The target was a nucleotidyl transferase of the AbiEii/AbiGii toxin family.

Target sequence: MKTSIAGEPWEELFDLAVGLIDHVSLNSKVEWSFGGGTVLMFRLNHRRSKDIDIFIADQQLLGMFSPRLHDYVHALTASYSEEVQAIKLQFPMGEIDFIVAESLTQTPFEKSEVRGRPVMLETPAEIIAKKLWHRGHLATGRDLFDLAAVAAHDPALLRGAKISMQKNAETFLYQCRVRERVIRAQYEAIDTLDFHLSYEDSMELARSMLSPLISSQ

Starting nanobody, numbered sequentially: QVQLQESGGGLVQAGGSLRLSCAASGTIRNINLMGWYRQAPGKERELVAGIYGQSYPYYADSVKGRFTISRDNAKNTVYLQMNSLKPEDTAVYYCAVRLRSLRRVGVLQIYWGQGTQVTVSS

Co-folded model of the target and the binder:
């Protein structure tokens, strides 16, 4: 049982996610993009990531991806959670999230092809902007790792995200300080690929990117 | 698609220095990592030093402070300056380039040089 080129968890989850989008698209116009940690993995090869994050512009379409409301979703999985702005579907190989969110940056995605499908892939700026904007007050080791990986790869990639990161820049750094033991444990448990940086050095990179935003408020 | 030409290996006394170079040619875009791996007899290939993204250097703990990686972007060439060499640094050193294609994501592409022998005598 080798998981060499084909059969990676994200590949199976991606095919399932796009299949659902295709089904909904038969009767609705679905504007969507592919983002989150797995797209950062495509761009940076920084850590292993498997979950599929699909961003939808239209709130009215979110329910179309609910296993509670639709048999075509329930047939794929009965294990899910439903939030005001997201539906999260659980599968043995990982999770598919359908998330309602607006673009936060001026260049939020780029055309690409994933597994033979045309896809709008979020840029590193958009991905980090969303992490800090929506979840910065709930800082995690993985969010720290992703921020540090983008900054180490090329800090210019974060230029378009500065306004969005400003919202929770102070809170993010505060959480990293007061919850250090938990965040460090999460950080050190990450299945890394090309990016290898200690927790301490990653915190220094994060401070260098976020602290100027606090003082400019 | 990518060709890697290594040079600079050889035999050196313990405490000595060597400088490895690796020139990359062909279709080179979206470099995630460019650097050096090594493999001693009977051991697994290990990452020694690399440049992550545009300019961020990484060093294995066993070589920190002794080895320095640098890149000449105009020539697509990476250099590994190896100082204070020890017999345990003896290995075949491989240049490696990892690329990502934004047009066809999910395809992992790593290119290897032919390897250059480094031998450190005591």
């Amino acid at each position: 049982m080798k998981t060499s080129i084909a059969g990676e968890p994200w590949e199976e989850l991606f095919d399932l996610a796009v299949g659902l989008i295709d089904h909904v698209s038969l009767n609705s116009k679905v504007e969507w993009s592919f983002g989150g940690g797995t797209v950062l993995m495509f761009r940076l090869n920084h850590r292993r990531s498997k979950d599929i994050d699909i961003f939808i512009a239209d709130q009215q379409l979110l329910g179309m991806f609910s296993p509670r409301l639709h048999d075509y979703v329930h047939a794929l999985t009965a294990s899910y959670s439903e939030e005001v702005q997201a539906i999260k579907l659980q599968f043995p190989m990982g999770e598919i999230d359908f998330i309602v969110a607006e673009s936060l940056t001026q260049t939020p995605f780029e055309k690409s092809e994933v597994r033979g499908r045309p896809v709008m892939l979020e840029t590193p700026a958009e991905i980090i902007a969303k992490k800090l904007w929506h979840r910065g007050h709930l800082a995690t080791g993985r969010d720290l790792f992703d921020l540090a990986a983008v900054a180490a790869h090329d800090p210019a990639l974060l230029r378009g995200a500065k306004i969005s990161m400003q919202k929770n820049a102070e809170t993010f750094l505060y959480q990293c300080r007061v919850r250090e033991r938990v965040i460090r444990a999460q950080y050190e448990a990450i299945d890394t690929l090309d990016f290898h940086l200690s927790y301490e050095d990653s915190m220094e990179l994060a401070r260098s990117m976020l602290s100027p935003l606090i003082s400019s408020q | 698609q990518v060709q890697l030409q290594e040079s600079g290996g050889g035999l050196v006394q313990a405490g000595g220095s060597l400088r490895l170079s690796c020139a990359a040619s062909g279709t080179i875009r979206n470099i995630n990592l460019m650097g050096w791996y090594r493999q001693a007899p009977g051991k697994e290939r290990e990452l020694v030093a690399g440049i992550y993204g545009q300019s961020y250097p990484y060093y294995a703990d066993s070589v920190k402070g002794r080895f320095t990686i640098s890149r000449d972007n105009a020539k697509n060439t990476v250099y590994l300056q190896m100082n204070s060499l020890k017999p345990e640094d003896t290995a075949v050193y491989y240049c490696a380039v990892r690329l990502r294609s934004l047009r066809r994501v999910g395809v992992l592409q790593i290119y290897w040089g032919q390897g250059t022998q480094v031998t450190v005598s005591s």

All structures and binding outcomes are predictions from modelled interfaces, not measurements.

## Design 1: Y52V+R104F

In the nanobody's CDR2, Tyr52 hydrogen-bonded to the backbone of target Leu44 and lay against Ala152, His153, Asp194 and Phe195, whereas Arg104 in CDR3 only grazed target Glu113. With Y52V+R104F, the nanobody was predicted to bind far more loosely. No reliable pose emerged. Losing the tyrosine's ring and hydroxyl was the likelier cause, although the mutations were not separated.

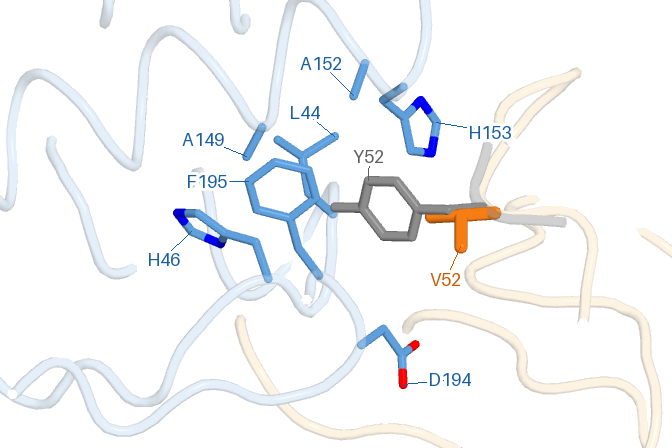
Y52V overlaid on the earlier pose, with the old side chain gray, the new one orange and target residues, including Leu44, His153 and Phe195, blue. Dashes in these pictures mark polar contacts in a single prediction; the text follows the consensus of the predictions, so the two can differ.

## Design 2: L33I

L33I altered a CDR1 leucine that rested against target Asp194. Predicted binding declined, and the nanobody could not be placed with confidence. Isoleucine branches closer to the backbone than leucine, so shape may have mattered here as well as hydrophobicity.

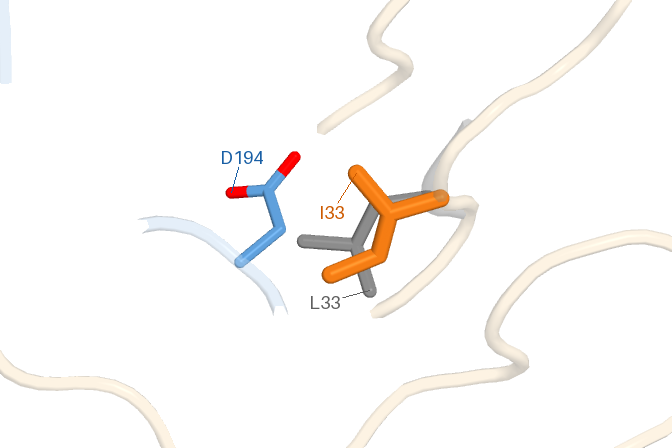
L33I beside target Asp194.

## Design 3: Y58A

Y58A removed the CDR2 ring that lay against target His196. The mutation was predicted to destabilize the complex greatly, and left no dependable pose. A methyl group presumably could not replace the broad surface that tyrosine offered the histidine.

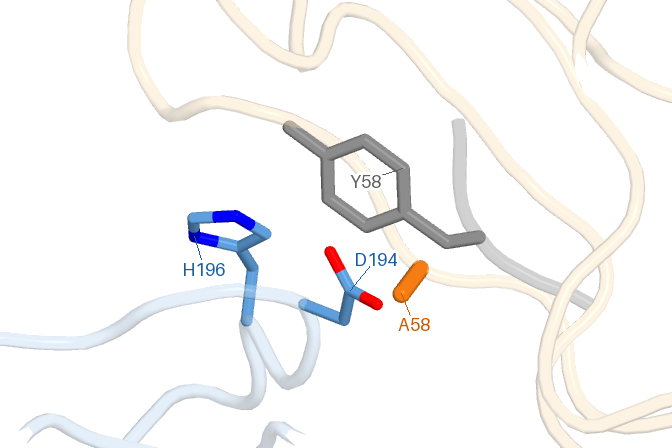
Y58A with target Asp194 and His196.

## Design 4: R100H+L108F

R100H+L108F changed two lightly engaged CDR3 residues: Arg100 brushed target Phe42 and Arg43, and Leu108 just reached target Asn45. This variant was predicted to bind far more tightly and became the working design.

His100 hydrogen-bonded to the backbone of target Phe42, while Phe108 settled against target Phe42 and Asn45. Elsewhere, binder Asn32 gained hydrogen bonds to target Asp194 and the Leu44 backbone, and binder Tyr56 reached target Leu205, although some other packing was lost. The aromatic contact with Phe42 was a plausible source of the gain, but this comparison alone could not apportion credit.

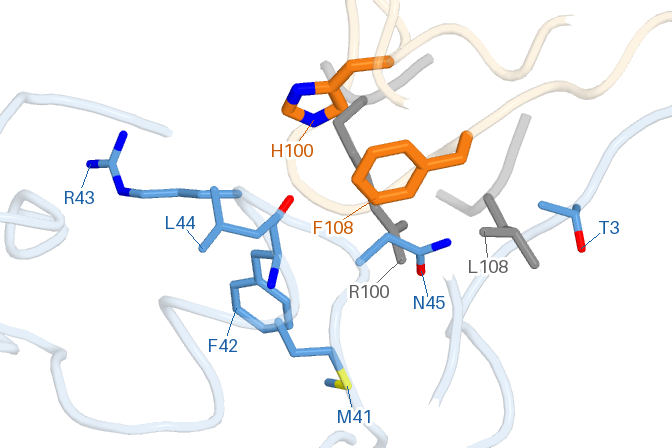
R100H+L108F with target Phe42, Arg43 and Asn45.

## Design 5: F108W

F108W enlarged the binder ring that met target Phe42 and Asn45. Computed binding fell sharply. Trp108 kept both partners and added target Ile5, Arg43 and Leu44, while binder Gly106 lost a backbone hydrogen bond to target Phe42. The bulkier indole may have displaced the loop, so that wider contact came with a poorer fit.

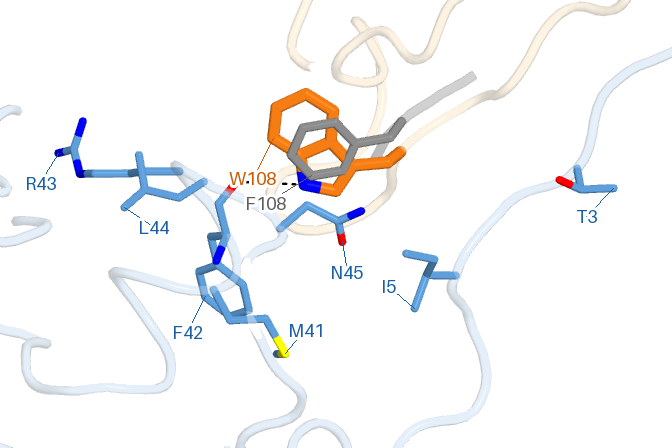
F108W with target Ile5 and Phe42 through Asn45.

## Design 6: N32Q

N32Q lengthened a CDR1 side chain that hydrogen-bonded to target His153, Asp194 and the Leu44 backbone. The modelled complex was strongly destabilized, with no well-defined arrangement. Glutamine retains the amide, but its extra methylene probably carried that group out of register with its partners.

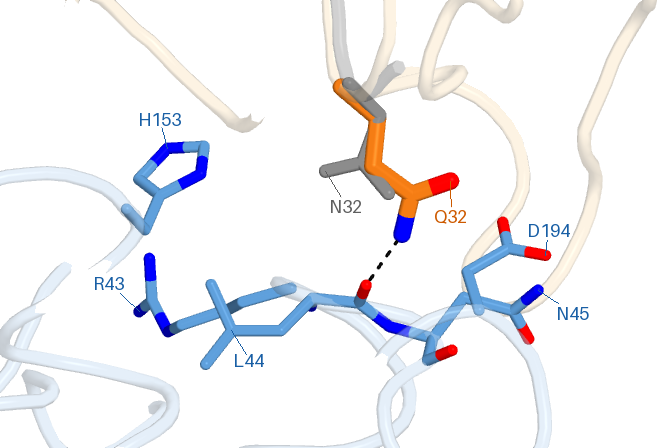
N32Q among target Leu44, His153 and Asp194.

## Design 7: G106R

G106R placed a long, charged side chain on a CDR3 glycine whose backbone hydrogen-bonded to that of target Phe42. The nanobody was expected to bind much more loosely, and its position was uncertain. Arginine may have crowded the target or disfavored a loop conformation accessible to glycine.

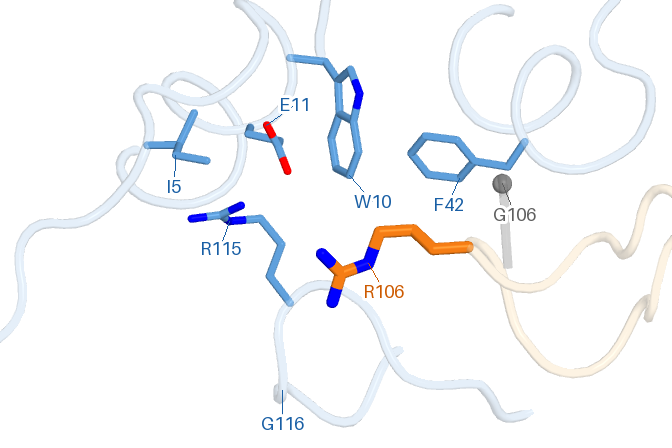
G106R near target Trp10, Glu11, Phe42 and Arg115.

## Design 8: Y52N

Y52N put a small amide in place of the binder tyrosine that bridged the target's Leu44 backbone, Ala152, His153, Asp194 and Phe195. Predicted binding dropped steeply, and no credible pose was found. This single mutation showed that Tyr52 mattered in its own right, probably for a reach and flat surface that neither asparagine nor valine could supply.

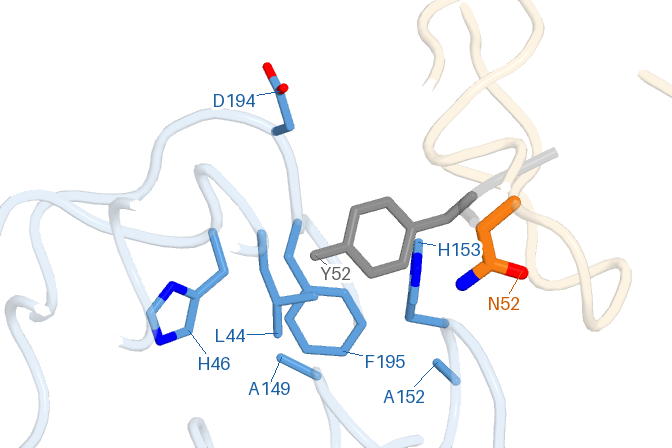
Y52N among target Leu44, Ala152, His153, Asp194 and Phe195.

## Design 9: Y58A

Y58A, now made alongside His100 and Phe108, again removed the binder ring adjoining target His196. It was predicted to destabilize the complex severely, and the pose was unresolved. The altered CDR3 apparently could not compensate for this loss in CDR2.

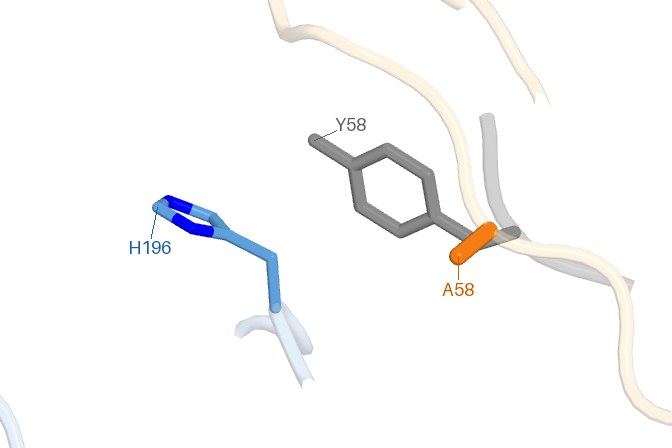
Y58A beside target His196.

## Design 10: Q54L

Q54L replaced a CDR2 glutamine that shared a backbone hydrogen bond with target His153 and lay against Asp154. Modelled binding was far looser. Leu54 retained both contacts, while binder Leu33 lost touch with target Asp194 and binder His100 met target Arg43. These shifts did not readily explain so large a loss, though a nonpolar group may have been a poor neighbor for the aspartate.

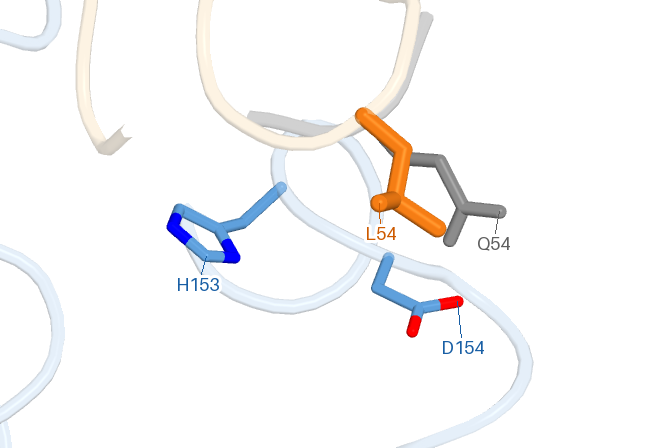
Q54L with target His153 and Asp154.

## Design 11: H100R

H100R restored the binder's original arginine where histidine had hydrogen-bonded to the backbone of target Phe42. Predicted binding rose, and this became the working design.

Arg100 lay against target Arg43, binder Tyr52 extended to target Ala149, and binder Val105 regained target Val114. The added packing may have outweighed the loss of the hydrogen bonds from binder His100 and Gly106 to target Phe42. Because only L108F now distinguished the nanobody from the start, the earlier gain could be attributed to the phenylalanine.

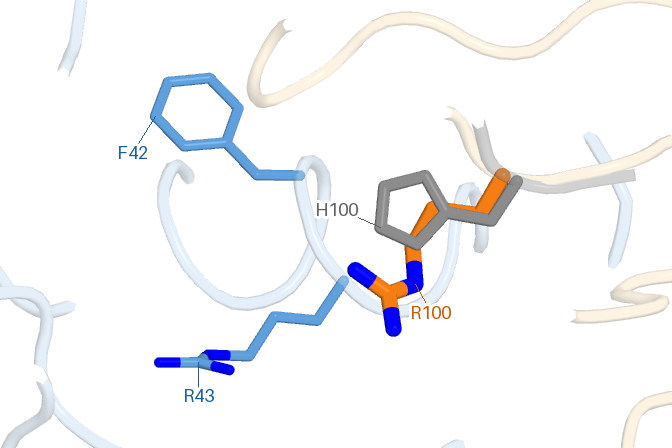
H100R with target Phe42 and Arg43.

## Design 12: R98K+I110S

R98K+I110S changed two CDR3 residues: Arg98, which formed a salt bridge with target Asp194, and Ile110, which had no persistent target contact. The predicted stability of the complex was essentially unchanged, and the mutations were not kept. Lys98 preserved the salt bridge and Ser110 remained unengaged, suggesting that positive charge was the main requirement at position 98.

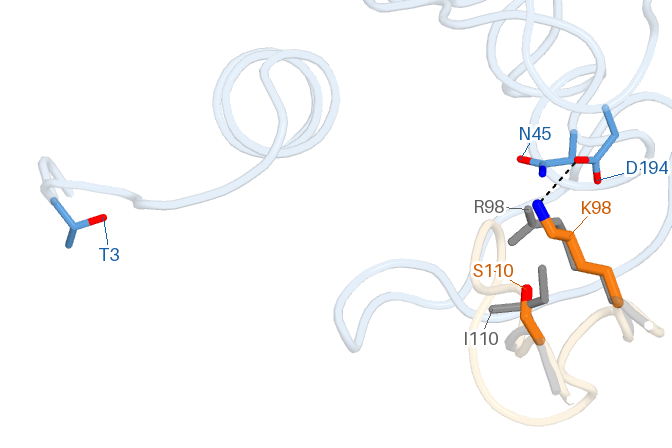
R98K+I110S with target Thr3, Asn45 and Asp194.

## Design 13: L33Y+Y52V

L33Y+Y52V altered two binder residues adjoining target Asp194, of which Tyr52 also engaged target Leu44, Ala149, Ala152, His153 and Phe195. The variant was predicted to bind far more weakly and yielded no trustworthy pose. A tyrosine at position 33 evidently did not replace the one removed from 52, and may have added crowding of its own.

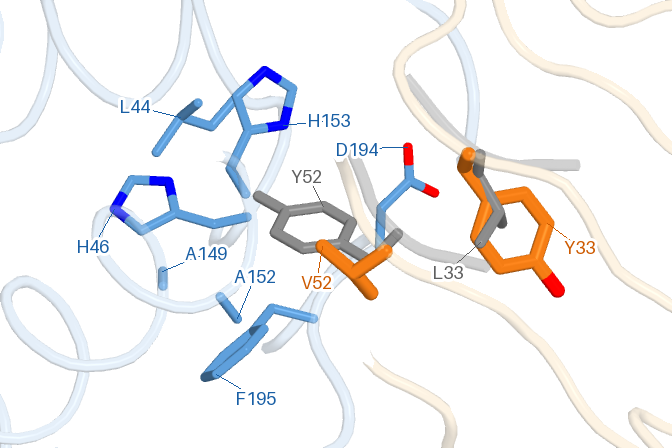
L33Y+Y52V among target Leu44, His153, Asp194 and Phe195.

## Design 14: Y56I+F108L

Y56I+F108L removed two binder rings: Tyr56, which covered target Ala152, Leu197 and Leu205, and Phe108, which met target Phe42 and Asn45. Computed binding decreased greatly, with no reliable placement. Reversing L108F probably contributed, so the cost of Y56I itself remained unknown.

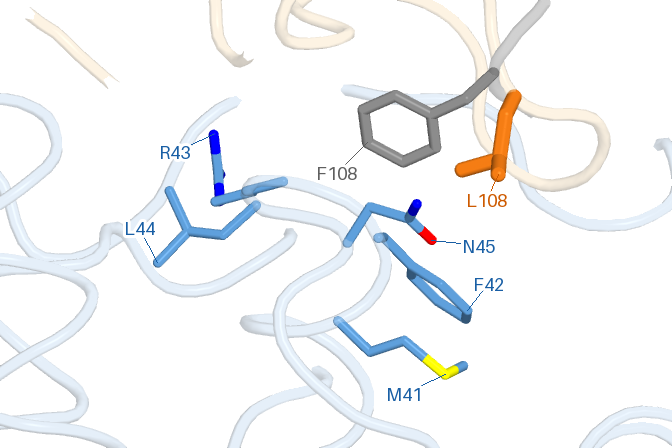
F108L beside target Met41 through Asn45.

## Design 15: I31V+I110S

I31V+I110S shortened isoleucines in CDR1 and CDR3, neither of which touched the target consistently. The modelled complex was about as stable as before, and the working design was retained. Neither new residue made a lasting contact, which probably explained the tolerance. As in design 12, binder Tyr52 lost target Ala149 without evident cost.

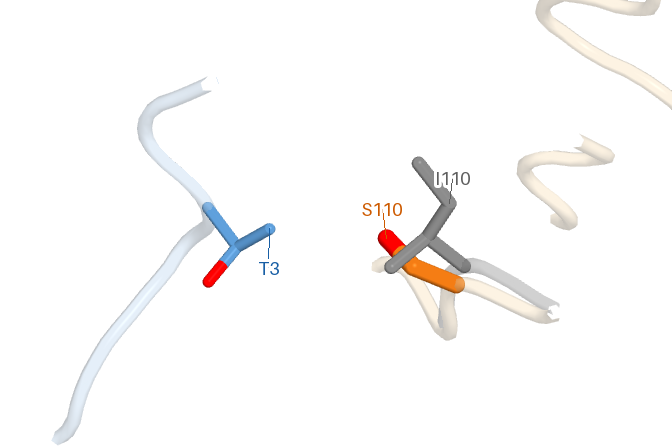
I110S near target Thr3.

## The final design and the target's preferences

The best design overall was design 11, which differed from the starting nanobody only by L108F and was predicted to bind far more tightly.

Final sequence: QVQLQESGGGLVQAGGSLRLSCAASGTIRNINLMGWYRQAPGKERELVAGIYGQSYPYYADSVKGRFTISRDNAKNTVYLQMNSLKPEDTAVYYCAVRLRSLRRVGVFQIYWGQGTQVTVSS

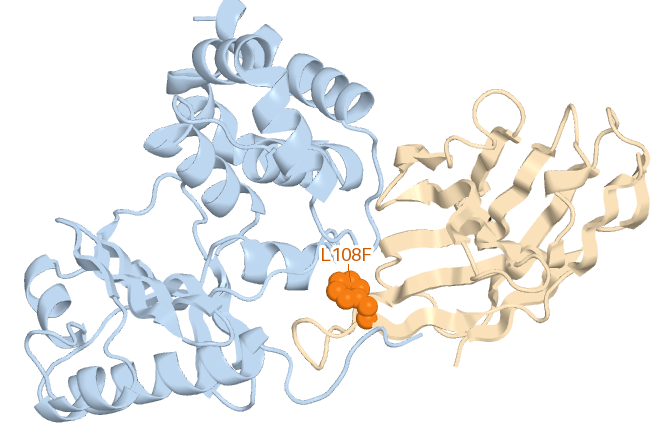
The final complex, with the target pale blue, the binder pale orange and the L108F side chain as orange spheres.

The predictions favored an interface built on aromatic side chains: binder Phe108 against target Phe42 and Asn45, binder Tyr52 among target Leu44, His153 and Phe195, and binder Tyr58 against target His196. At position 108, phenylalanine was preferred to both leucine and tryptophan. Around target Asp194, they favored the short amide of Asn32, leucine at 33 and a positive residue at 98. Glutamine was preferred to leucine at 54, and arginine to histidine at 100.

In the final model, binder Tyr56 and Val105 also covered hydrophobic target residues, and framework Lys64 formed a salt bridge with target Asp201, but none was tested alone. Binder positions 31 and 110 tolerated the smaller residues tried. The predictions argued against shrinking Tyr52 or Tyr58, lengthening Asn32, placing arginine at Gly106, or adding bulk at 108 merely to touch more of the target.